# Side-chain replacements in a minibinder against a phage protein

A phenylalanine on a loop of the target, a phage protein from Alphaproteobacteria, offered an aromatic surface amid charged neighbours. A helical minibinder of 78 residues was modelled against this site.

Target sequence: MTMRDLVHNIKAVNAVAAATRSASVDGDAVDLLGFDSVALVVTTGAVTGAGNMTVKLQESDTTTAGDFTDVDPAHLQGAIANPLVASTTTKLGYRGFKRYLRAVLTLNSGTSVTVGAVFLLGNAAERPVA

Starting binder sequence: SEFFRSIVFQAERALRRAKSARAKRRVRRYLRKFNRVARRVRRAGRAAGEPPEPDAKSKKELVRYKDAMVAIFMEDKQ

The two are predicted to dock like this:
């Protein structure tokens, strides 16, 4: 694979499966092993009943749910406009060094938001000494 | 151990992601120190027939060197 062929140079993994969300959800952890870059892409459909939902990234050295903590904003690239806006696609990068990431969606008020999020993993890691 | 695998992951990632020549040289210096400790931990695990698990002193050394490499990367805002 070469850098010119985007589809063969990224791995796409669900962060939060696309659905109409009427409750908060913690996304599944993604393992960053083997990749040097990652972005979260969030896409929305309808915002219903004044649904107010926020998205953040959490990081951990382990897969244990209690070990996940909020990523320091200084270790993020870009920002997602919170609360989420209908029919909008946004992205957020991660500069940190933890092995696992997850997205956390919090429904603060209102009825629901139709939303999905994916991690894009890139820059497949090479051995430290080539 | 999960700790050992995670801290090795972080150290190797710091080297690969450092961009400037100066940052790479500084990170490599700390990585050499880190790898000396990591090799010692792996050797002890093999001798005992167990997965690598650093003792308290080795954990502190590994964390110290990893933190230095991460700091160099974060200073290198390229």
């Amino acid at each position: 694979m070469t850098m010119r062929d985007l589809v063969h140079n990224i791995k796409a993994v669900n962060a939060v499966a696309a659905a109409t969300r009427s409750a908060s959800v913690d996304g599944d952890a993604v393992d960053l092993l083997g990749f040097d870059s990652v972005a979260l892409v969030v896409t929305t459909g309808a915002v219903t009943g004044a649904g107010n939902m926020t998205v953040k990234l959490q990081e951990s050295d382990t897969t244990t749910a209690g070990d996940f903590t909020d990523v320091d904003p200084a270790h993020l690239q870009g920002a997602i406009a919170n609360p989420l806006v209908a029919s909008t696609t946004t992205k957020l990068g991660y500069r940190g060094f933890k092995r696992y990431l997850r997205a956390v969606l919090t429904l603060n008020s209102g009825t629901s938001v139709t939303v999905g999020a994916v991690f894009l993993l890139g820059n497949a890691a090479e051995r430290p000494v080539a | 151990s999960e700790f050992f695998r995670s801290i090795v992951f972080q150290a190797e990632r710091a080297l690969r992601r450092a961009k400037s020549a100066r940052a790479k040289r500084r990170v490599r210096r700390y990585l050499r120190k880190f790898n000396r400790v990591a090799r010692r931990v792996r050797r002890a695990g093999r001798a005992a027939g167990e997965p690598p698990e650093p003792d308290a002193k080795s954990k502190k050394e590994l964390v110290r060197y990893k933190d230095a490499m991460v700091a160099i990367f974060m200073e290198d805002k390229q």

That phenylalanine, target Phe97, initially touched Gln10, Arg13, Ala14 and Arg17 of binder helix 1, and Val70, Phe73 and Met74 of helix 3. Each mutant carried replacements in the binder and was compared with the parent sequence, meaning the best design up to that point. All structures and outcomes here were predicted by computer, and none was measured in an assay.

## Arg13Phe

With Arg13Phe in helix 1, predicted affinity fell. The arginine had hydrogen-bonded to the backbone of target Phe35 and Asp36 and rested against Asp36 and Phe97. A phenyl ring cannot supply those bonds, a plausible cause, although the mutant could not be placed reliably.

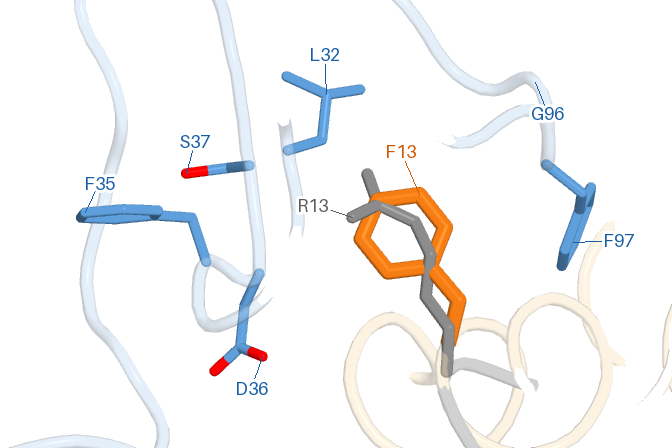
Arg13Phe near target Phe35, Asp36 and Phe97, with the old side chain gray, the new one orange and target residues blue. Throughout, dashed lines are the polar contacts of just the one model drawn; the text counts only contacts that most of the models share.

## Ser6Asp and Phe9Ala

Pairing Ser6Asp with Phe9Ala in helix 1 lowered predicted affinity. Ser6 had hydrogen-bonded to target Asp61, while Phe9 had covered target Leu32, Leu33 and Arg99. The mutant's position was uncertain, and either repulsion between aspartates or lost hydrophobic contact could have been responsible.

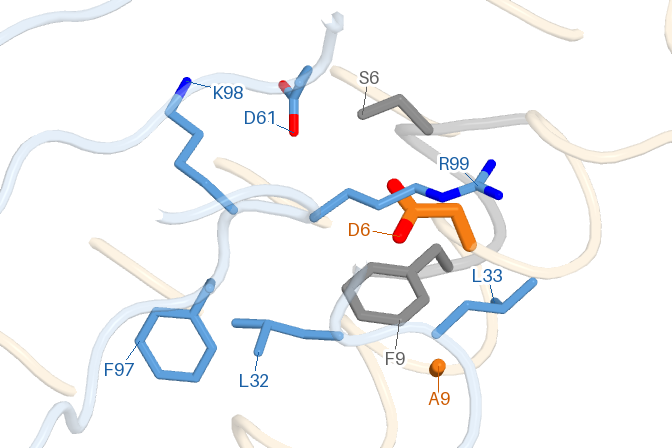
Ser6Asp and Phe9Ala with target Leu32, Leu33, Asp61 and Arg99.

## Arg17Trp and Asp76Gln

The mutant with Arg17Trp in helix 1 and Asp76Gln in helix 3 was less likely to bind, by the model. Arg17 had hydrogen-bonded to the backbone of target Arg95 and Gly96, whereas Asp76 had no stable target partner. Losing the arginine seemed the likelier cause, but no dependable complex emerged to show it.

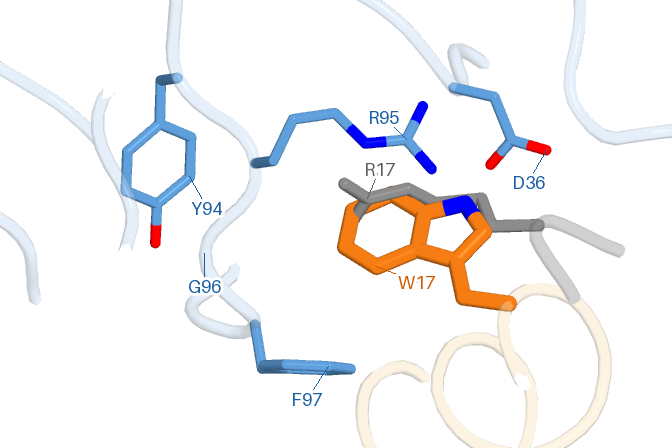
Arg17Trp beside target Asp36, Arg95, Gly96 and Phe97.

## Arg13Lys and Phe73Val

Arg13Lys in helix 1 and Phe73Val in helix 3 together raised predicted affinity, and both entered the parent sequence. Lys13 hydrogen-bonded to the backbone of target Gly96 instead of Phe35 and Asp36. Val73 still touched target Phe97 but, unlike phenylalanine, did not reach Arg95. Smaller side chains may have fitted better around Phe97, though neither replacement was tested alone.

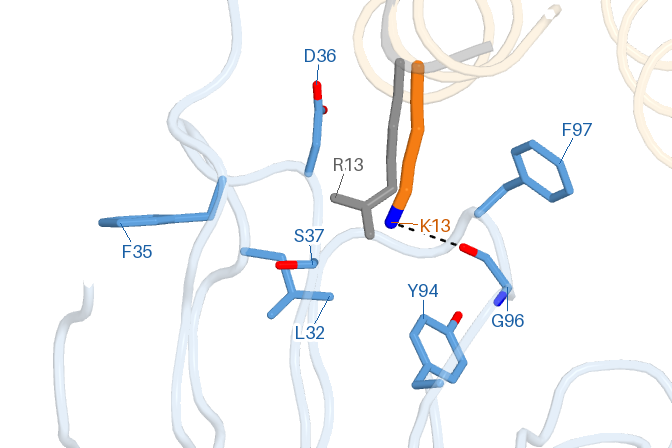
Arg13Lys among target Phe35, Asp36, Gly96 and Phe97.

## Arg5Glu

The charge reversal Arg5Glu in helix 1 improved the modelled interface and was kept. Arg5 had held a positive charge close to target Arg99, and glutamate formed a salt bridge with that same residue. Turning repulsion into attraction probably explained the gain.

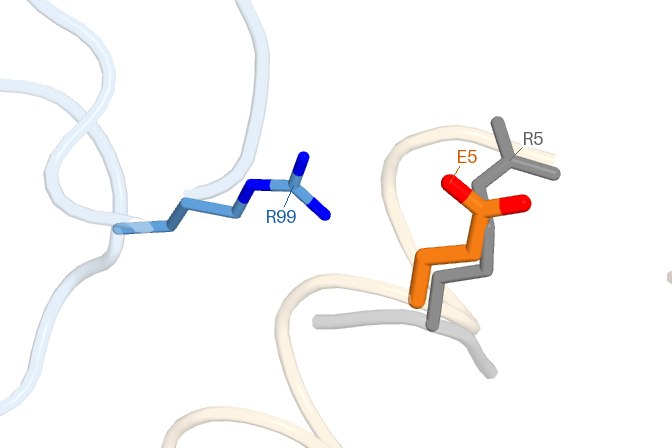
Arg5Glu opposite target Arg99.

## Val70Tyr and Ala71Lys

When Val70Tyr and Ala71Lys were made in helix 3, predicted affinity fell sharply. Val70 had sat against target Phe97, and Ala71 had made no lasting contact with the target. A bulky tyrosine may have crowded the ring, but the model gave no trustworthy arrangement and the lysine could also have contributed.

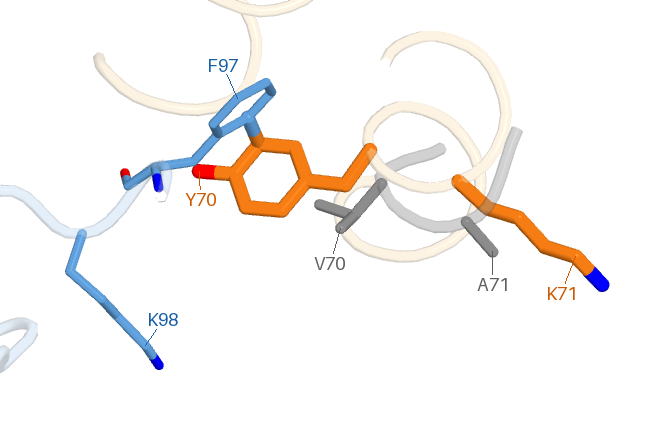
Val70Tyr and Ala71Lys near target Phe97 and Lys98.

## Ser6Tyr and Lys13Phe

Predicted affinity was far lower with Ser6Tyr and Lys13Phe in helix 1. In the parent sequence, Ser6 hydrogen-bonded to the backbone of target Asp61, and Lys13 to that of Gly96. Large rings may have disrupted these polar contacts, although the mutant's placement was too uncertain to tell.

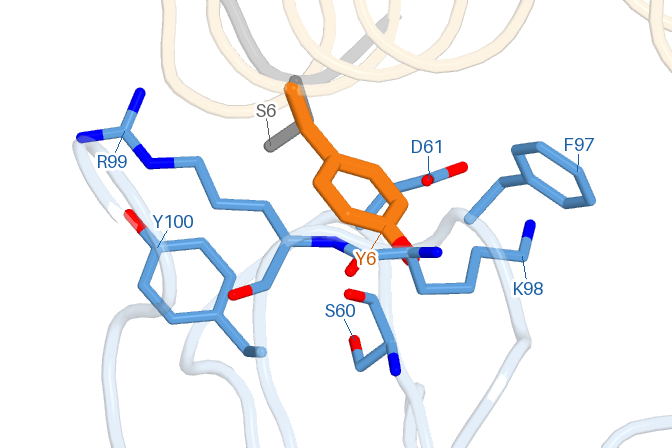
Ser6Tyr near target Asp61, Arg99 and Tyr100, with the mutant overlaid on the pose of the parent sequence.

## Phe9Gln

With Phe9Gln in helix 1, the modelled interface deteriorated. Phenylalanine had lain against target Leu32, Leu33, Lys98 and Arg99. Glutamine instead hydrogen-bonded to the backbone of target Leu32, Gly34 and Phe35, and the binder shifted, its Glu2 leaving target Thr62 and Thr63. The new bonds apparently did not repay the lost nonpolar packing.

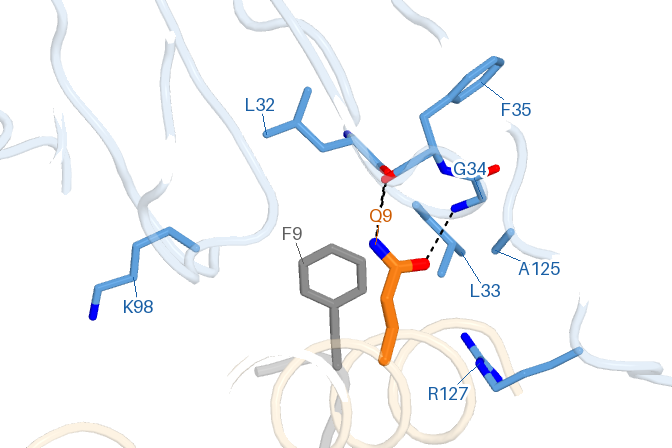
Phe9Gln beside target Leu32, Leu33, Gly34 and Phe35.

## Gln10Arg

Gln10Arg in helix 1 made the design much less likely to bind, by the model. Glutamine had hydrogen-bonded to target Asp61 while fitting against Phe97 and Lys98. No reliable structure resulted, but arginine may have been too long for this space, or repelled by Lys98.

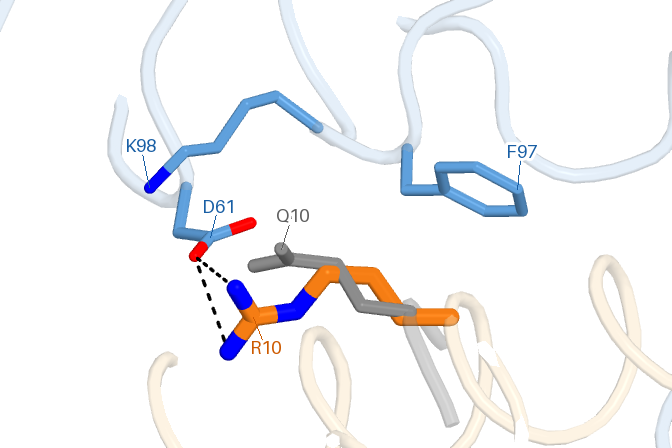
Gln10Arg with target Asp61, Phe97 and Lys98.

## Lys13Leu

Lys13Leu in helix 1 gave lower predicted affinity. Leucine touched target Asp36 and Phe97 but could not make the lysine's hydrogen bond to the Gly96 backbone. Taken with the phenylalanine mutants, this suggested that position 13 needed a flexible, positively charged hydrogen-bond donor more than extra hydrophobic surface.

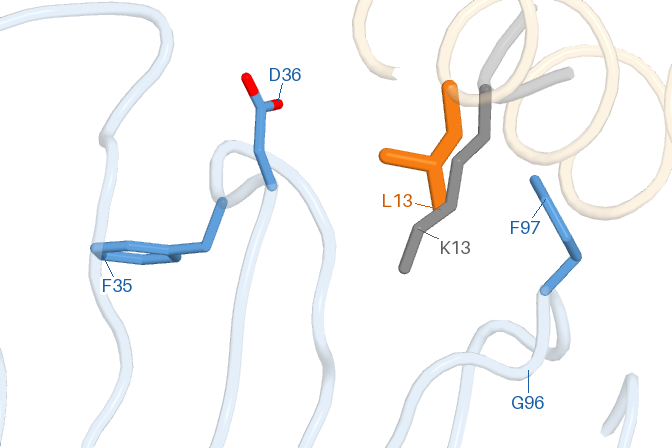
Lys13Leu near target Asp36, Gly96 and Phe97.

## Gln10His

After Gln10His in helix 1, predicted affinity dropped steeply. Histidine stayed against target Phe97 and Lys98 and reached Arg99, but it hydrogen-bonded to the Phe97 backbone instead of Asp61. Binder Glu2 also lost hold of target Thr62 and Thr63. As with arginine, the likely lesson was that glutamine's particular length and shape suited the link to Asp61.

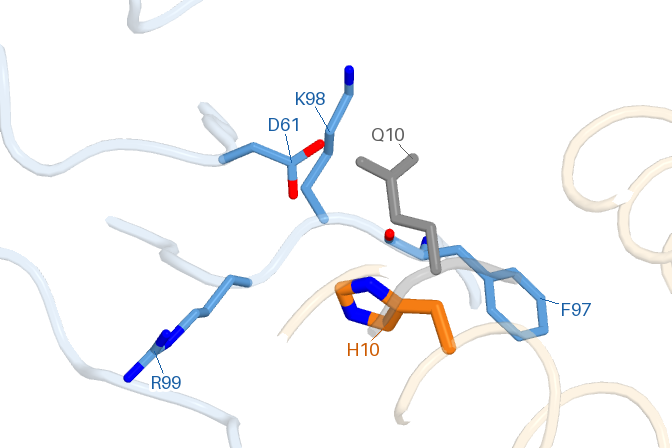
Gln10His among target Asp61, Phe97, Lys98 and Arg99.

## Lys77Glu

Predicted affinity rose with Lys77Glu in helix 3, which joined the parent sequence. Lysine had made no consistent contact with the target, whereas glutamate formed a salt bridge with target Arg95. An acid near the binder's end thus appeared to complement this basic part of the site.

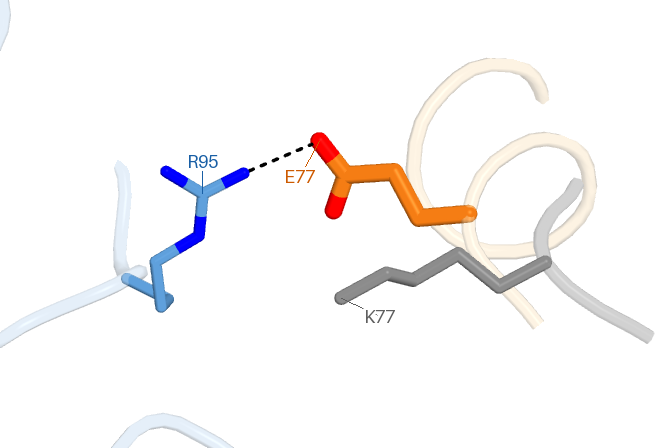
Lys77Glu opposite target Arg95.

## Arg17Ile and Val70Tyr

With Arg17Ile in helix 1 and Val70Tyr in helix 3, the modelled interface deteriorated badly. Both positions still touched target Phe97, but isoleucine lacked the arginine's packing against target Arg95 and its hydrogen bond to that backbone. Tyr70 had also featured in an earlier large decline, so either replacement could have been at fault.

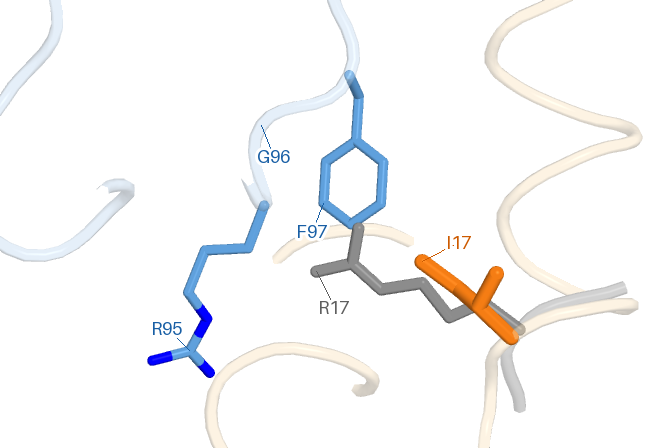
Arg17Ile beside target Arg95, Gly96 and Phe97.

## Leu15Tyr and Arg42Val

Combining Leu15Tyr in helix 1 with Arg42Val in helix 2 reduced predicted affinity. Leu15 had leaned on target Pro128, a contact that tyrosine did not maintain, and binder Arg16 lost its contact with target Ala125. These losses may have mattered. Neither residue at position 42 engaged the target steadily, though an effect on the binder's fold remained possible.

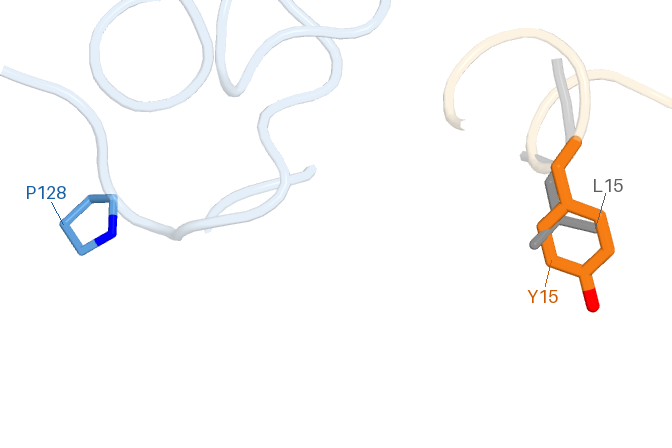
Leu15Tyr near target Pro128.

## Ile7Gln and Asp55Ser

Ile7Gln in helix 1 and Asp55Ser in a loop gave higher predicted affinity, and both were retained. Isoleucine had lacked a regular target partner, but glutamine hydrogen-bonded to target Asp61. Binder Glu12 also gained contact with target Pro128. The new bond was a plausible cause, though Ser55, which like Asp55 made no persistent target contact, could have helped indirectly.

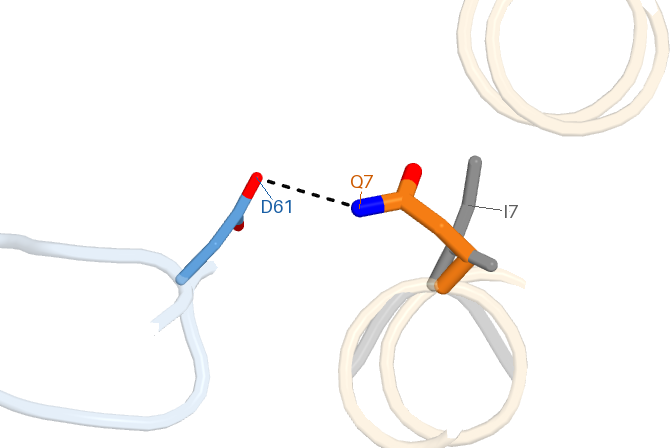
Ile7Gln beside target Asp61.

## Ser6Val

Ser6Val in helix 1 left predicted affinity far lower. Valine still touched target Asp61 but had no hydroxyl to bond to its backbone, and binder Glu2 lost its contacts with target Thr63. Consistent with the aspartate and tyrosine mutants, this pointed to a need for a small, neutral hydrogen-bond donor.

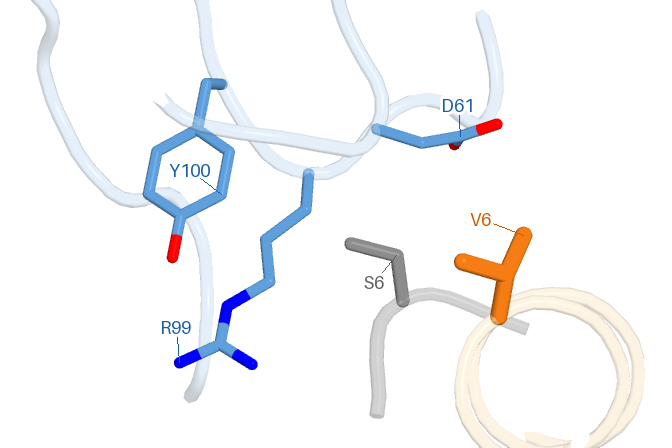
Ser6Val near target Asp61, Arg99 and Tyr100.

## The final design and what the target wanted

The best design carried Arg5Glu, Ile7Gln, Arg13Lys, Asp55Ser, Phe73Val and Lys77Glu. Its predicted affinity was far higher than that of the start, and its interface was modelled with confidence.

Final binder sequence: SEFFESQVFQAEKALRRAKSARAKRRVRRYLRKFNRVARRVRRAGRAAGEPPEPSAKSKKELVRYKDAMVAIVMEDEQ

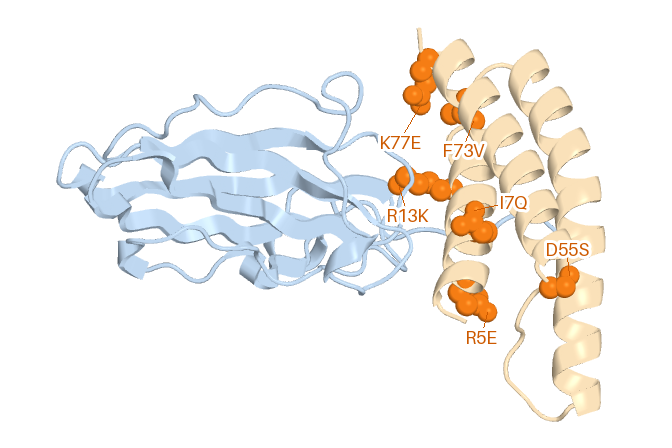
The final complex, with the target pale blue, the binder pale orange and side chains that differ from the start as orange spheres.

The predictions favored a binder that surrounded target Phe97 with Val70, Val73 and Met74 from helix 3, and Gln10, Lys13 and Arg17 from helix 1. They preferred phenylalanine at position 9, over target Leu32 and Leu33, and neutral hydrogen-bond donors around target Asp61: serine at 6, glutamine at 10 and probably glutamine at 7. Binder Glu2 bonded to target Thr63 and binder Arg16 paired with target Asp36, though neither was varied.

Glutamates facing the target's arginines were also favored, at position 77 for Arg95 and at position 5 for Arg99, although the latter salt bridge did not persist in the final model. The predictions argued against hydrophobic residues at 6 and 13, arginine or histidine at 10, and removing the ring at 9. Tyrosine at 15 or 70 and the loss of Arg17 also looked unfavorable, but that evidence came only from paired replacements.